The target is a helicase from Endozoicomonas, possibly a single domain of it.

Target sequence: MKFRMLLWILGQMMKRASKKSAAFQKTLKDQNLTFQLSSKDGVARHFVVKDEKVYPKSGTTSEPTFELSFSSAKKGFEILTAKKSQVAFMKGVQEKDIIASGDLSKIMWFQSMTAAMKR

Starting nanobody, numbered sequentially along the chain: QVQLQESGGGLVQAGGSLRLSCKASGILLRYLVVTWYRQAPGKERELVALIWPDGNTDTVDSVKGRFTISRDNVQNTVYLEMNNLKPEDTAVYYCNAYDFRSRKGYWGQGTQVTVSS

Here is the predicted structure of the unmutated complex.
Amino acid sequence: MKFRMLLWILGQMMKRASKKSAAFQKTLKDQNLTFQLSSKDGVARHFVVKDEKVYPKSGTTSEPTFELSFSSAKKGFEILTAKKSQVAFMKGVQEKDIIASGDLSKIMWFQSMTAAMKR
Amino acid sequence: QVQLQESGGGLVQAGGSLRLSCKASGILLRYLVVTWYRQAPGKERELVALIWPDGNTDTVDSVKGRFTISRDNVQNTVYLEMNNLKPEDTAVYYCNAYDFRSRKGYWGQGTQVTVSS
């Protein structure tokens, strides 16, 4: 599965969860940020989070609150869909399959948000 | 200046327990993601458990329910409590502390854990 399709699907899942999942809705309370998910082979999307909603956007933005840049589309897919998401994420960082940059508190928020989405 | 020192390894019989410690100097572990890794002879290093600054933890399935990671911010030390040890847990155990702001990771020198059958 191509990373471009995964990022689009993630955007749709977040929009649905913002309407249907109490756990996910709780993670959006008082959040105002933009995050970017990209791969080194050129695929990117950014996601605007505000007013307890998620707005997926195609392409890059110049000043995301944080960015996760994956070494390849395959690695991005494996990490984002892993059952043990925190383990997969940190393994990816240590093995340089992910370069994470930006606001650490929002990177931590991202982990809690994705965990809530997978429930 | 930053140093991580593992301790608490040793020889233990199957079914036994050990507590590993990772004590830091020159940096505060409370602000870092701290991870335990292990490497058995002839195998690649594998992640075992991690703890985030907010105290959230996770472990790999092969040690779930047997290993627990924790942090003592006063002692600036992270622990790995290992229970019901099996021969396949035999490895050198390493702690790693990662700082997302600087993108810099720090490694300890490792401590040997040997589980006899």
């Amino acid at each position: 599965m191509k990373f471009r399709m995964l990022l689009w699907i993630l955007g749709q899942m977040m929009k649905r969860a913002s309407k249907k999942s109490a756990a996910f809705q709780k993670t959006l309370k008082d959040q105002n940020l933009t995050f970017q998910l990209s791969s080194k082979d050129g695929v990117a999307r950014h996601f605007v989070v505000k007013d307890e909603k998620v707005y997926p956007k195609s392409g890059t933005t110049s000043e995301p609150t944080f960015e996760l840049s994956f070494s390849s589309a395959k690695k991005g897919f494996e990490i984002l869909t892993a059952k043990k998401s925190q383990v997969a994420f940190m393994k990816g960082v240590q093995e340089k399959d992910i370069i994470a940059s930006g606001d650490l508190s929002k990177i931590m928020w991202f982990q809690s948000m994705t965990a809530a989405m997978k429930r | 200046q930053v140093q991580l020192q593992e301790s608490g390894g040793g020889l233990v019989q199957a079914g036994g327990s050990l507590r590993l410690s990772c004590k830091a100097s020159g940096i505060l572990l409370r602000y870092l993601v701290v991870t335990w890794y292990r490497q058995a002879p002839g195998k690649e290093r594998e992640l075992v458990a991690l703890i985030w600054p907010d105290g959230n933890t996770d472990t790999v399935d092969s040690v779930k329910g047997r290993f627990t990671i924790s942090r003592d911010n006063v002692q600036n030390t992270v622990y790995l409590e290992m229970n019901n040890l099996k021969p396949e847990d035999t490895a050198v155990y390493y702690c790693n502390a990662y700082d997302f702001r600087s993108r810099k990771g720090y490694w300890g020198q490792g401590t040997q854990v040997t589980v006899s059958s």

All structures and binding outcomes here are computed predictions, not laboratory measurements.

## Trial 1

In the binder's CDR3, Y98 rests against target M90 and V93, while R103 grazes target I99, A100 and S101. Do Y98->L and R103->L together leave binding intact?

Result: No, predicted binding is greatly impaired, and no reliable pose emerges. Leucine may cover Y98's patch poorly, but the two swaps cannot be judged separately.

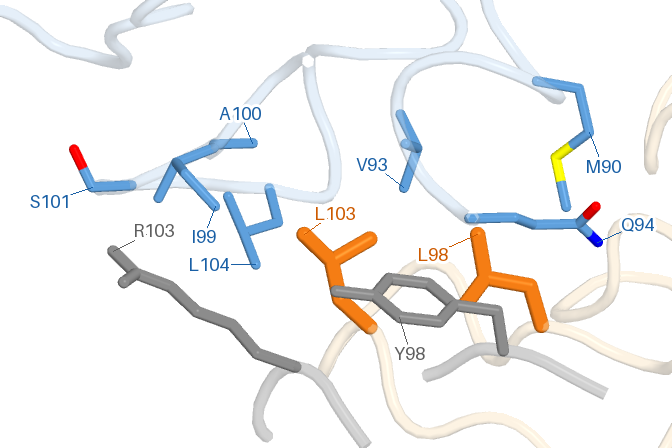
Y98->L and R103->L near target M90, V93 and A100, with old side chains gray, new ones orange and target residues blue. Only one of the repeated predictions is pictured each time, with dashes for its possible hydrogen bonds; the discussion ignores those that don't recur across predictions.

## Trial 2

Binder R103 only brushes target I99, A100 and S101. With R103->W alone, does the variant bind more tightly than the incumbent, still the starting design?

Result: No, it is predicted to bind about as tightly, so the incumbent stays. Tryptophan lies against target V93, I99, A100 and L104, but losses elsewhere, including binder W52's hydrogen bond to target Q86, may offset that.

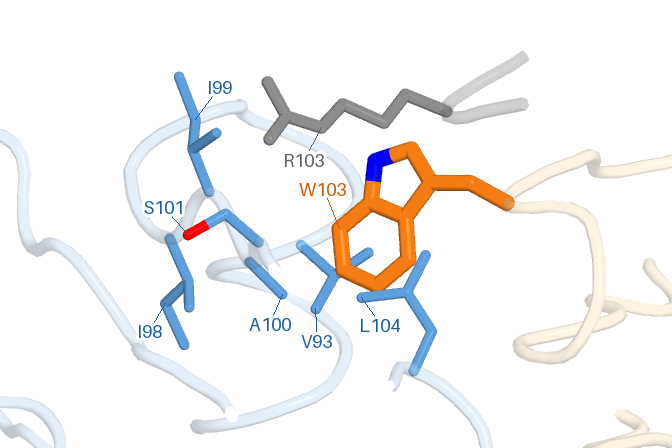
R103->W beside target V93, I99, A100 and L104.

## Trial 3

F100, in CDR3, nestles among target F89, M90, V93, A100 and L104. A replacement design must at least match the incumbent. Does F100->L clear that bar?

Result: No, it falls short in the prediction and has no dependable pose. This hydrophobic patch probably suits a broad aromatic ring better than the smaller leucine.

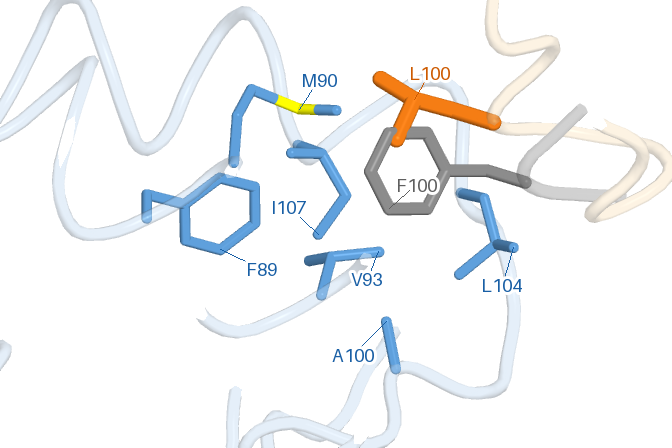
F100->L amid target F89, M90, V93 and L104.

## Trial 4

D58, in CDR2, forms a salt bridge with target K84 and touches target V87. Would D58->E make the binder better?

Result: Probably, yes: predicted binding improves greatly, and this becomes the incumbent. Glutamate trades the salt bridge for hydrogen bonds to the backbone of target S85, Q86 and V87. These residues begin a helix, where exposed amide groups welcome a negative charge, and the longer side chain may reach them more comfortably.

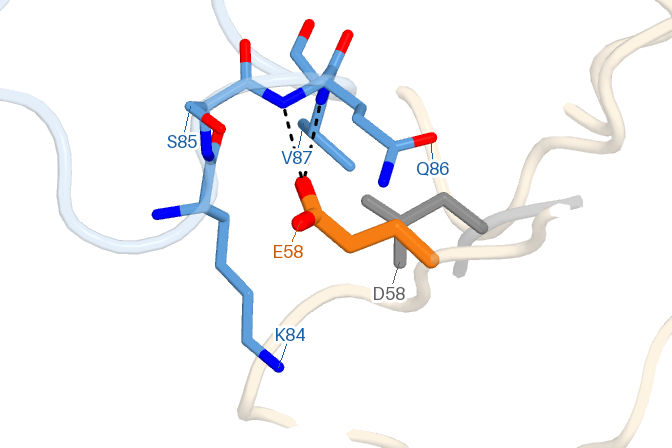
D58->E at target K84, S85, Q86 and V87.

## Trial 5

In CDR2, L50 contacts target Q86, V87 and M90, and N56 skims target Q86 and Q111. V34, in CDR1, has no steady contact. Are V34->T, L50->V and N56->S together a gain, a loss or neutral?

Result: A predicted gain, and all three carry forward. S56 hydrogen-bonds to target Q111, V50 touches only target Q86, and T34 stays off the interface. The smaller side chains may allow a closer fit, though no single swap can be credited.

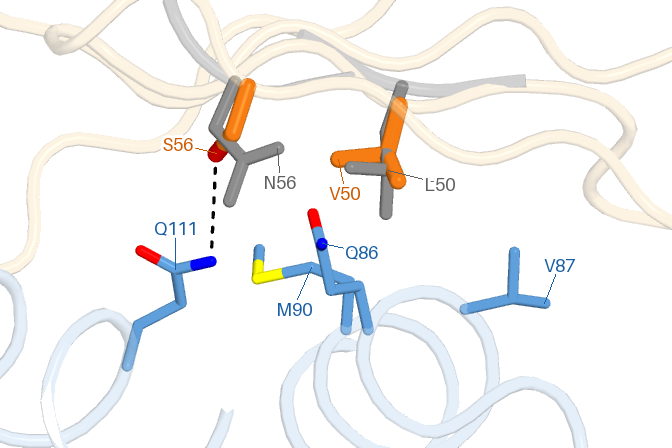
L50->V and N56->S near target Q86, V87, M90 and Q111.

## Trial 6

Binder P53, in CDR2, touches target M108, E58 caps the helix at target S85 to V87, and R103 now bonds to target A100's backbone. Does binding survive P53->L, E58->R and R103->D?

Result: No, it is predicted to suffer badly, with no trustworthy pose. Arginine at 58 would bring positive charge to the helix start and target K84, a plausible cause, although the other swaps may contribute.

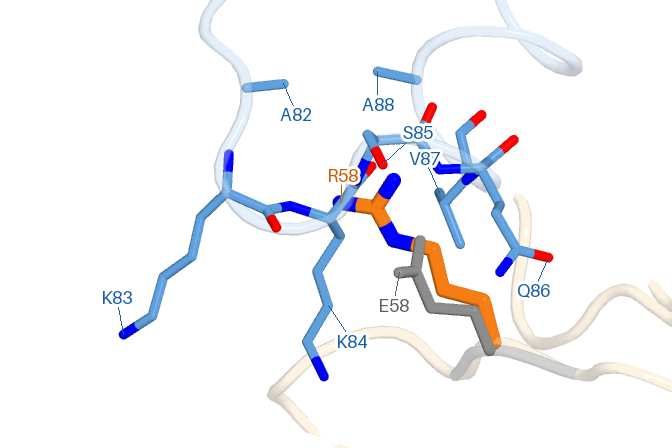
E58->R near target K84 to V87, with the variant laid onto the earlier pose.

## Trial 7

W52, in CDR2, hydrogen-bonds to target Q86 and contacts target F89, M90, I107, M108 and Q111. Binder F100 shares much of that surface, and S56 bonds to target Q111. Do W52->L, S56->G and F100->S tighten binding?

Result: No, the variant is predicted to bind far less tightly. L52 reaches only target Q86 and M108, G56 has no steady partner, and S100 turns to target S101 and G102. Its new hydrogen bonds to the latter probably cannot replace two buried rings.

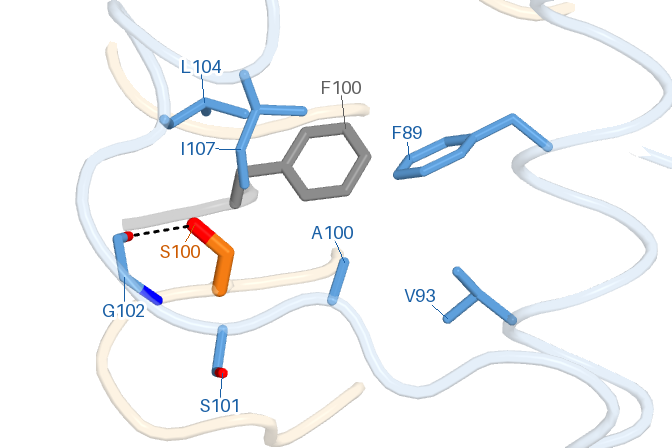
F100->S among target F89, V93, S101 and G102.

## Trial 8

Binder S56 bonds to target Q111, N96 in CDR3 grazes target Q94, and Y98 covers target M90 and V93. Does a variant with S56->Y, N96->G and Y98->I at least equal the incumbent?

Result: No, its predicted binding falls far short, and its placement is uncertain. As in trial 1, a shorter aliphatic residue at 98 accompanies a loss, but here too it is not tested alone.

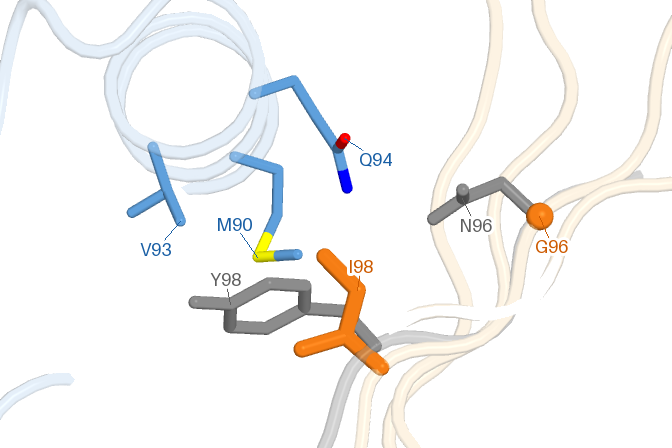
Y98->I and N96->G near target M90, V93 and Q94.

## Trial 9

Binder E58 bonds to the backbone of target S85 to V87, while R101, in CDR3, lightly touches target L104 and S105. Would E58->Y with R101->S improve the binder?

Result: Probably not; it looks far worse. Tyrosine still contacts target Q86 and V87 but makes none of the backbone hydrogen bonds, and S101 has no steady contact. Losing the helix cap is the likelier cause.

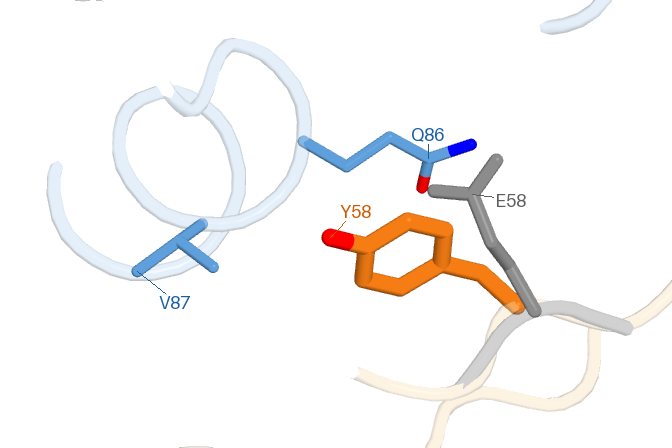
E58->Y beside target Q86 and V87, with the old binder laid onto the new pose.

## Trial 10

Binder Y98 lies against target M90 and V93, and G105, also in CDR3, makes no lasting contact. Do Y98->R and G105->S count as a gain, a loss or neutral?

Result: A predicted gain, giving a new incumbent. Arginine keeps both hydrophobic contacts and adds a hydrogen bond to target Q94. Its long stem and polar tip seem to suit this mixed surface, although binder S105, while not touching the target, could help by shaping the loop.

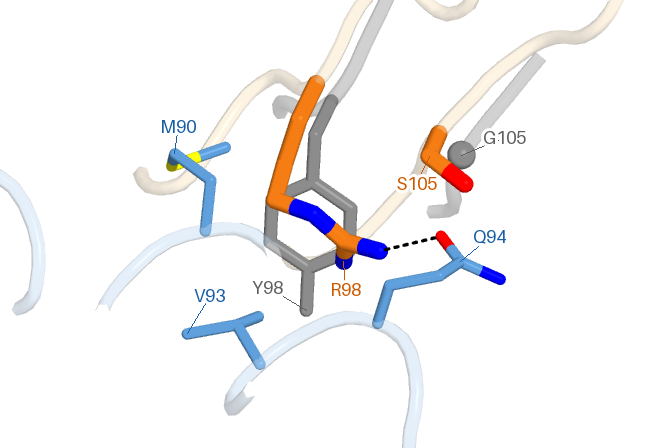
Y98->R and G105->S, with target M90, V93 and Q94.

## Trial 11

Binder E58 caps the target helix, and R98 spans target M90, V93 and Q94. Do E58->D and R98->Y, which restore the starting residues, preserve binding?

Result: No, predicted binding drops sharply. Tyrosine loses the bond to target Q94, and binder D61 loses its salt bridge with target K84. Yet aspartate now makes the same backbone bonds as glutamate and bridges to target K84 itself, so the contacts do not fully explain the drop.

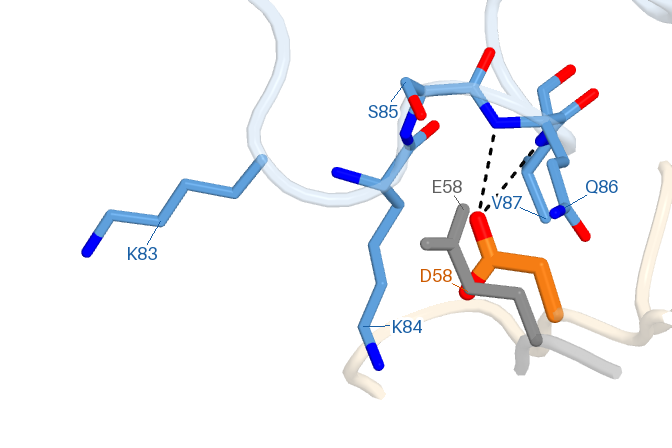
E58->D at target K84, S85, Q86 and V87.

## Trial 12

Binder R103 now hydrogen-bonds to the backbone of target G102 and touches target L104. Does R103->E bind more tightly than the incumbent?

Result: No, less tightly, by the prediction. Glutamate keeps the contact with target L104 but loses the hydrogen bond, probably because it cannot donate one to a backbone carbonyl.

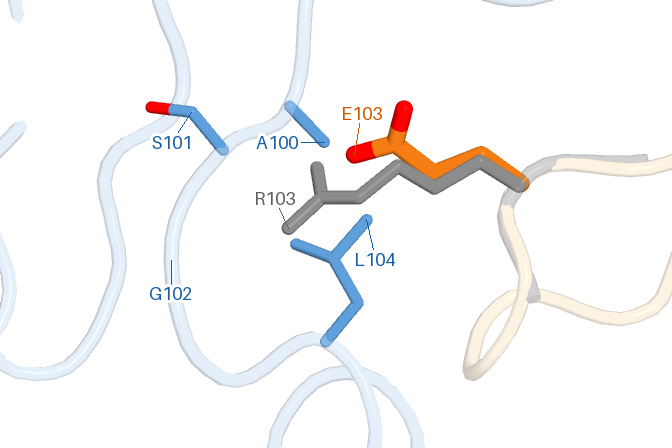
R103->E near target G102 and L104.

## Trial 13

T57, in CDR2, only grazes target Q86. Is the T57->N variant at least as good as the incumbent?

Result: Yes, it roughly matches it in predicted binding, but is not carried forward. Asparagine touches target Q86 just as lightly, suggesting that this position contributes little.

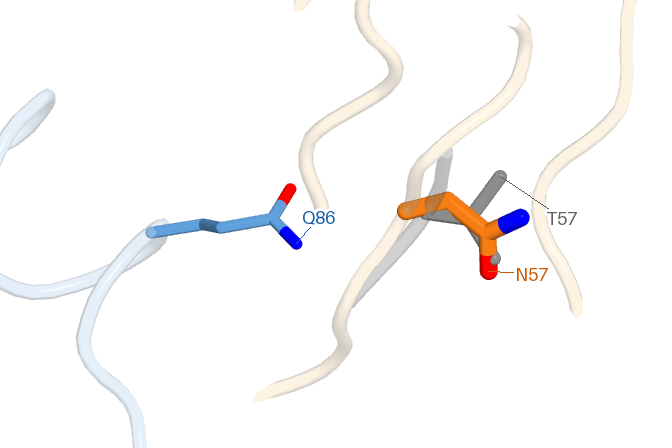
T57->N beside target Q86.

## Trial 14

Binder W52 bonds to target Q86 and covers target F89, M90, I107, M108 and Q111, while N96 brushes target Q94. Would W52->F with N96->T make a better binder?

Result: Probably not; it looks far worse, and no convincing pose is found. Phenylalanine lacks tryptophan's breadth and its hydrogen-bonding ring nitrogen, which may both matter, though the swap at 96 could share the blame.

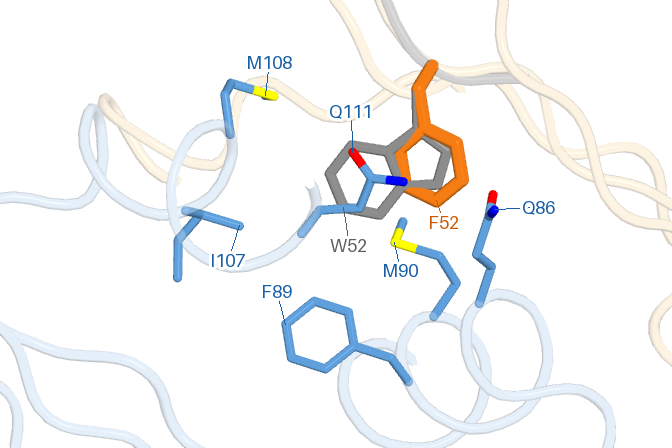
W52->F near target Q86, M90 and M108, with the variant laid onto the earlier pose.

## Trial 15

Binder F100 sits against target F89, M90, V93 and I107, and binder S105 has no steady partner. Is F100->V with S105->V a gain, a loss or neutral?

Result: A large predicted loss, without a reliable pose. Valine is smaller even than the leucine of trial 3 and probably leaves the hydrophobic patch underfilled. The effect of the swap at 105 is unknown.

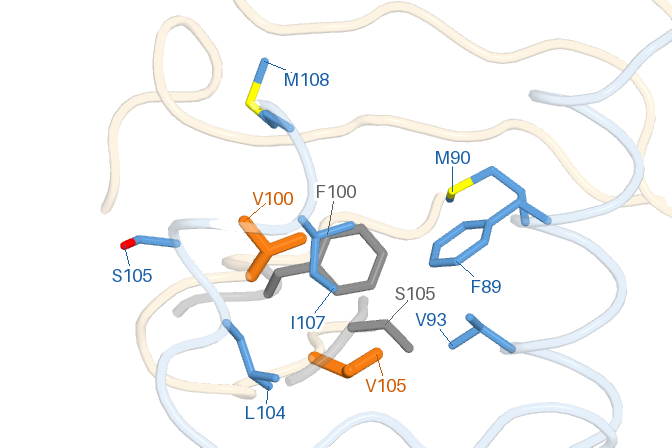
F100->V and S105->V, with target F89, M90, V93 and I107.

## Trial 16

Binder V50 touches target Q86, while W52 and F100 share target F89, M90 and I107. Do V50->Q, W52->Y and F100->M leave binding intact?

Result: No, predicted binding is severely weakened and the pose is unresolved. Tyrosine and methionine may fail to reproduce the shapes of the two original rings, and the glutamine's part cannot be separated.

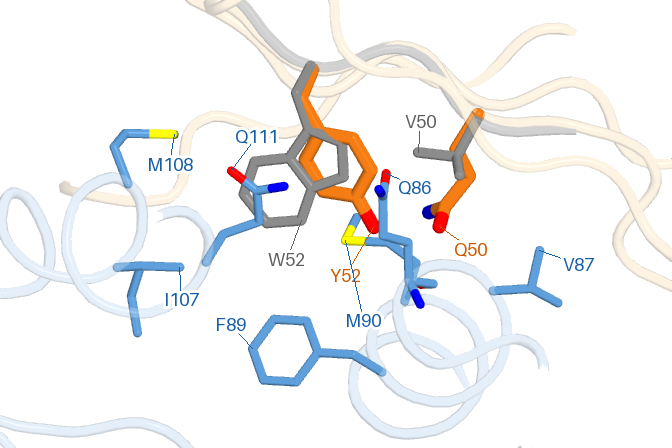
W52->Y and V50->Q near target Q86, M90 and M108, with the variant laid onto the earlier pose.

## Trial 17

V33, in CDR1, contacts target M90 and M108. T59, in CDR2, bonds through its backbone to target K84, and R101 touches target S105. Do V33->L, T59->H and R101->V give tighter binding?

Result: No, the prediction is for far weaker binding, with no dependable pose. Leucine might crowd the two target methionines, but any of the swaps could be responsible.

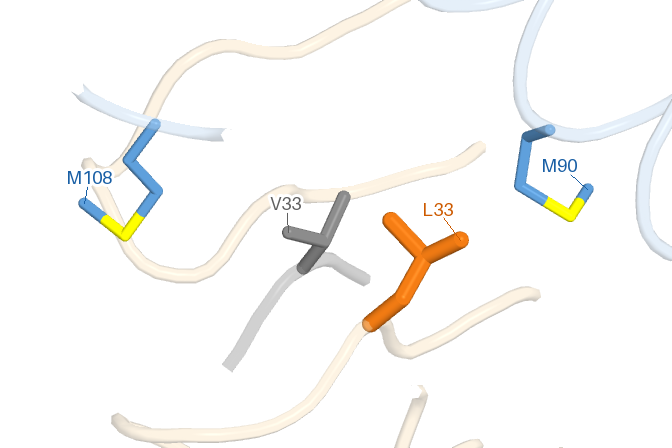
V33->L beside target M90 and M108.

## Trial 18

Binder P53 rests against target M108. Does P53->W meet the incumbent's standard?

Result: No, its predicted binding falls short. Tryptophan contacts target I107 as well as M108, but binder V33 and W52 both lose their hold on that methionine. The bulky ring seems to displace useful contacts.

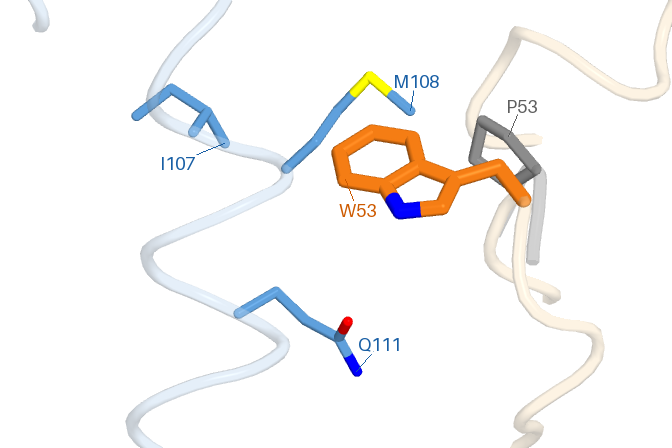
P53->W near target I107, M108 and Q111.

## The final design

The best design comes from trial 10 and is predicted to bind far better than the start, with a confidently modelled interface. It carries V34->T, L50->V, N56->S, D58->E, Y98->R and G105->S.

Final sequence: QVQLQESGGGLVQAGGSLRLSCKASGILLRYLVTTWYRQAPGKERELVAVIWPDGSTETVDSVKGRFTISRDNVQNTVYLEMNNLKPEDTAVYYCNARDFRSRKSYWGQGTQVTVSS

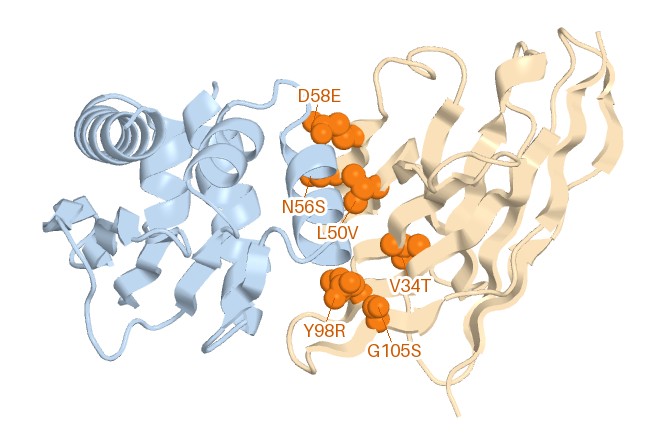
The final complex, with the target pale blue, the binder pale orange and side chains that differ from the start as orange spheres.

The predictions favor a binder that covers the hydrophobic surface of target F89, M90, V93, I107 and M108 with tryptophan at 52 and phenylalanine at 100. They favor glutamate at binder position 58, capping the helix at target S85 to V87, the only improvement traced to a single swap. At 98 they lean toward arginine, which lies along target M90 and V93 and reaches target Q94, and at 103 toward a hydrogen-bond donor for the target backbone.

They disfavor shrinking the ring at 100, adding bulk at 53 and placing an acid at 103. Every variant replacing W52 or E58 also fares far worse, though always alongside other swaps.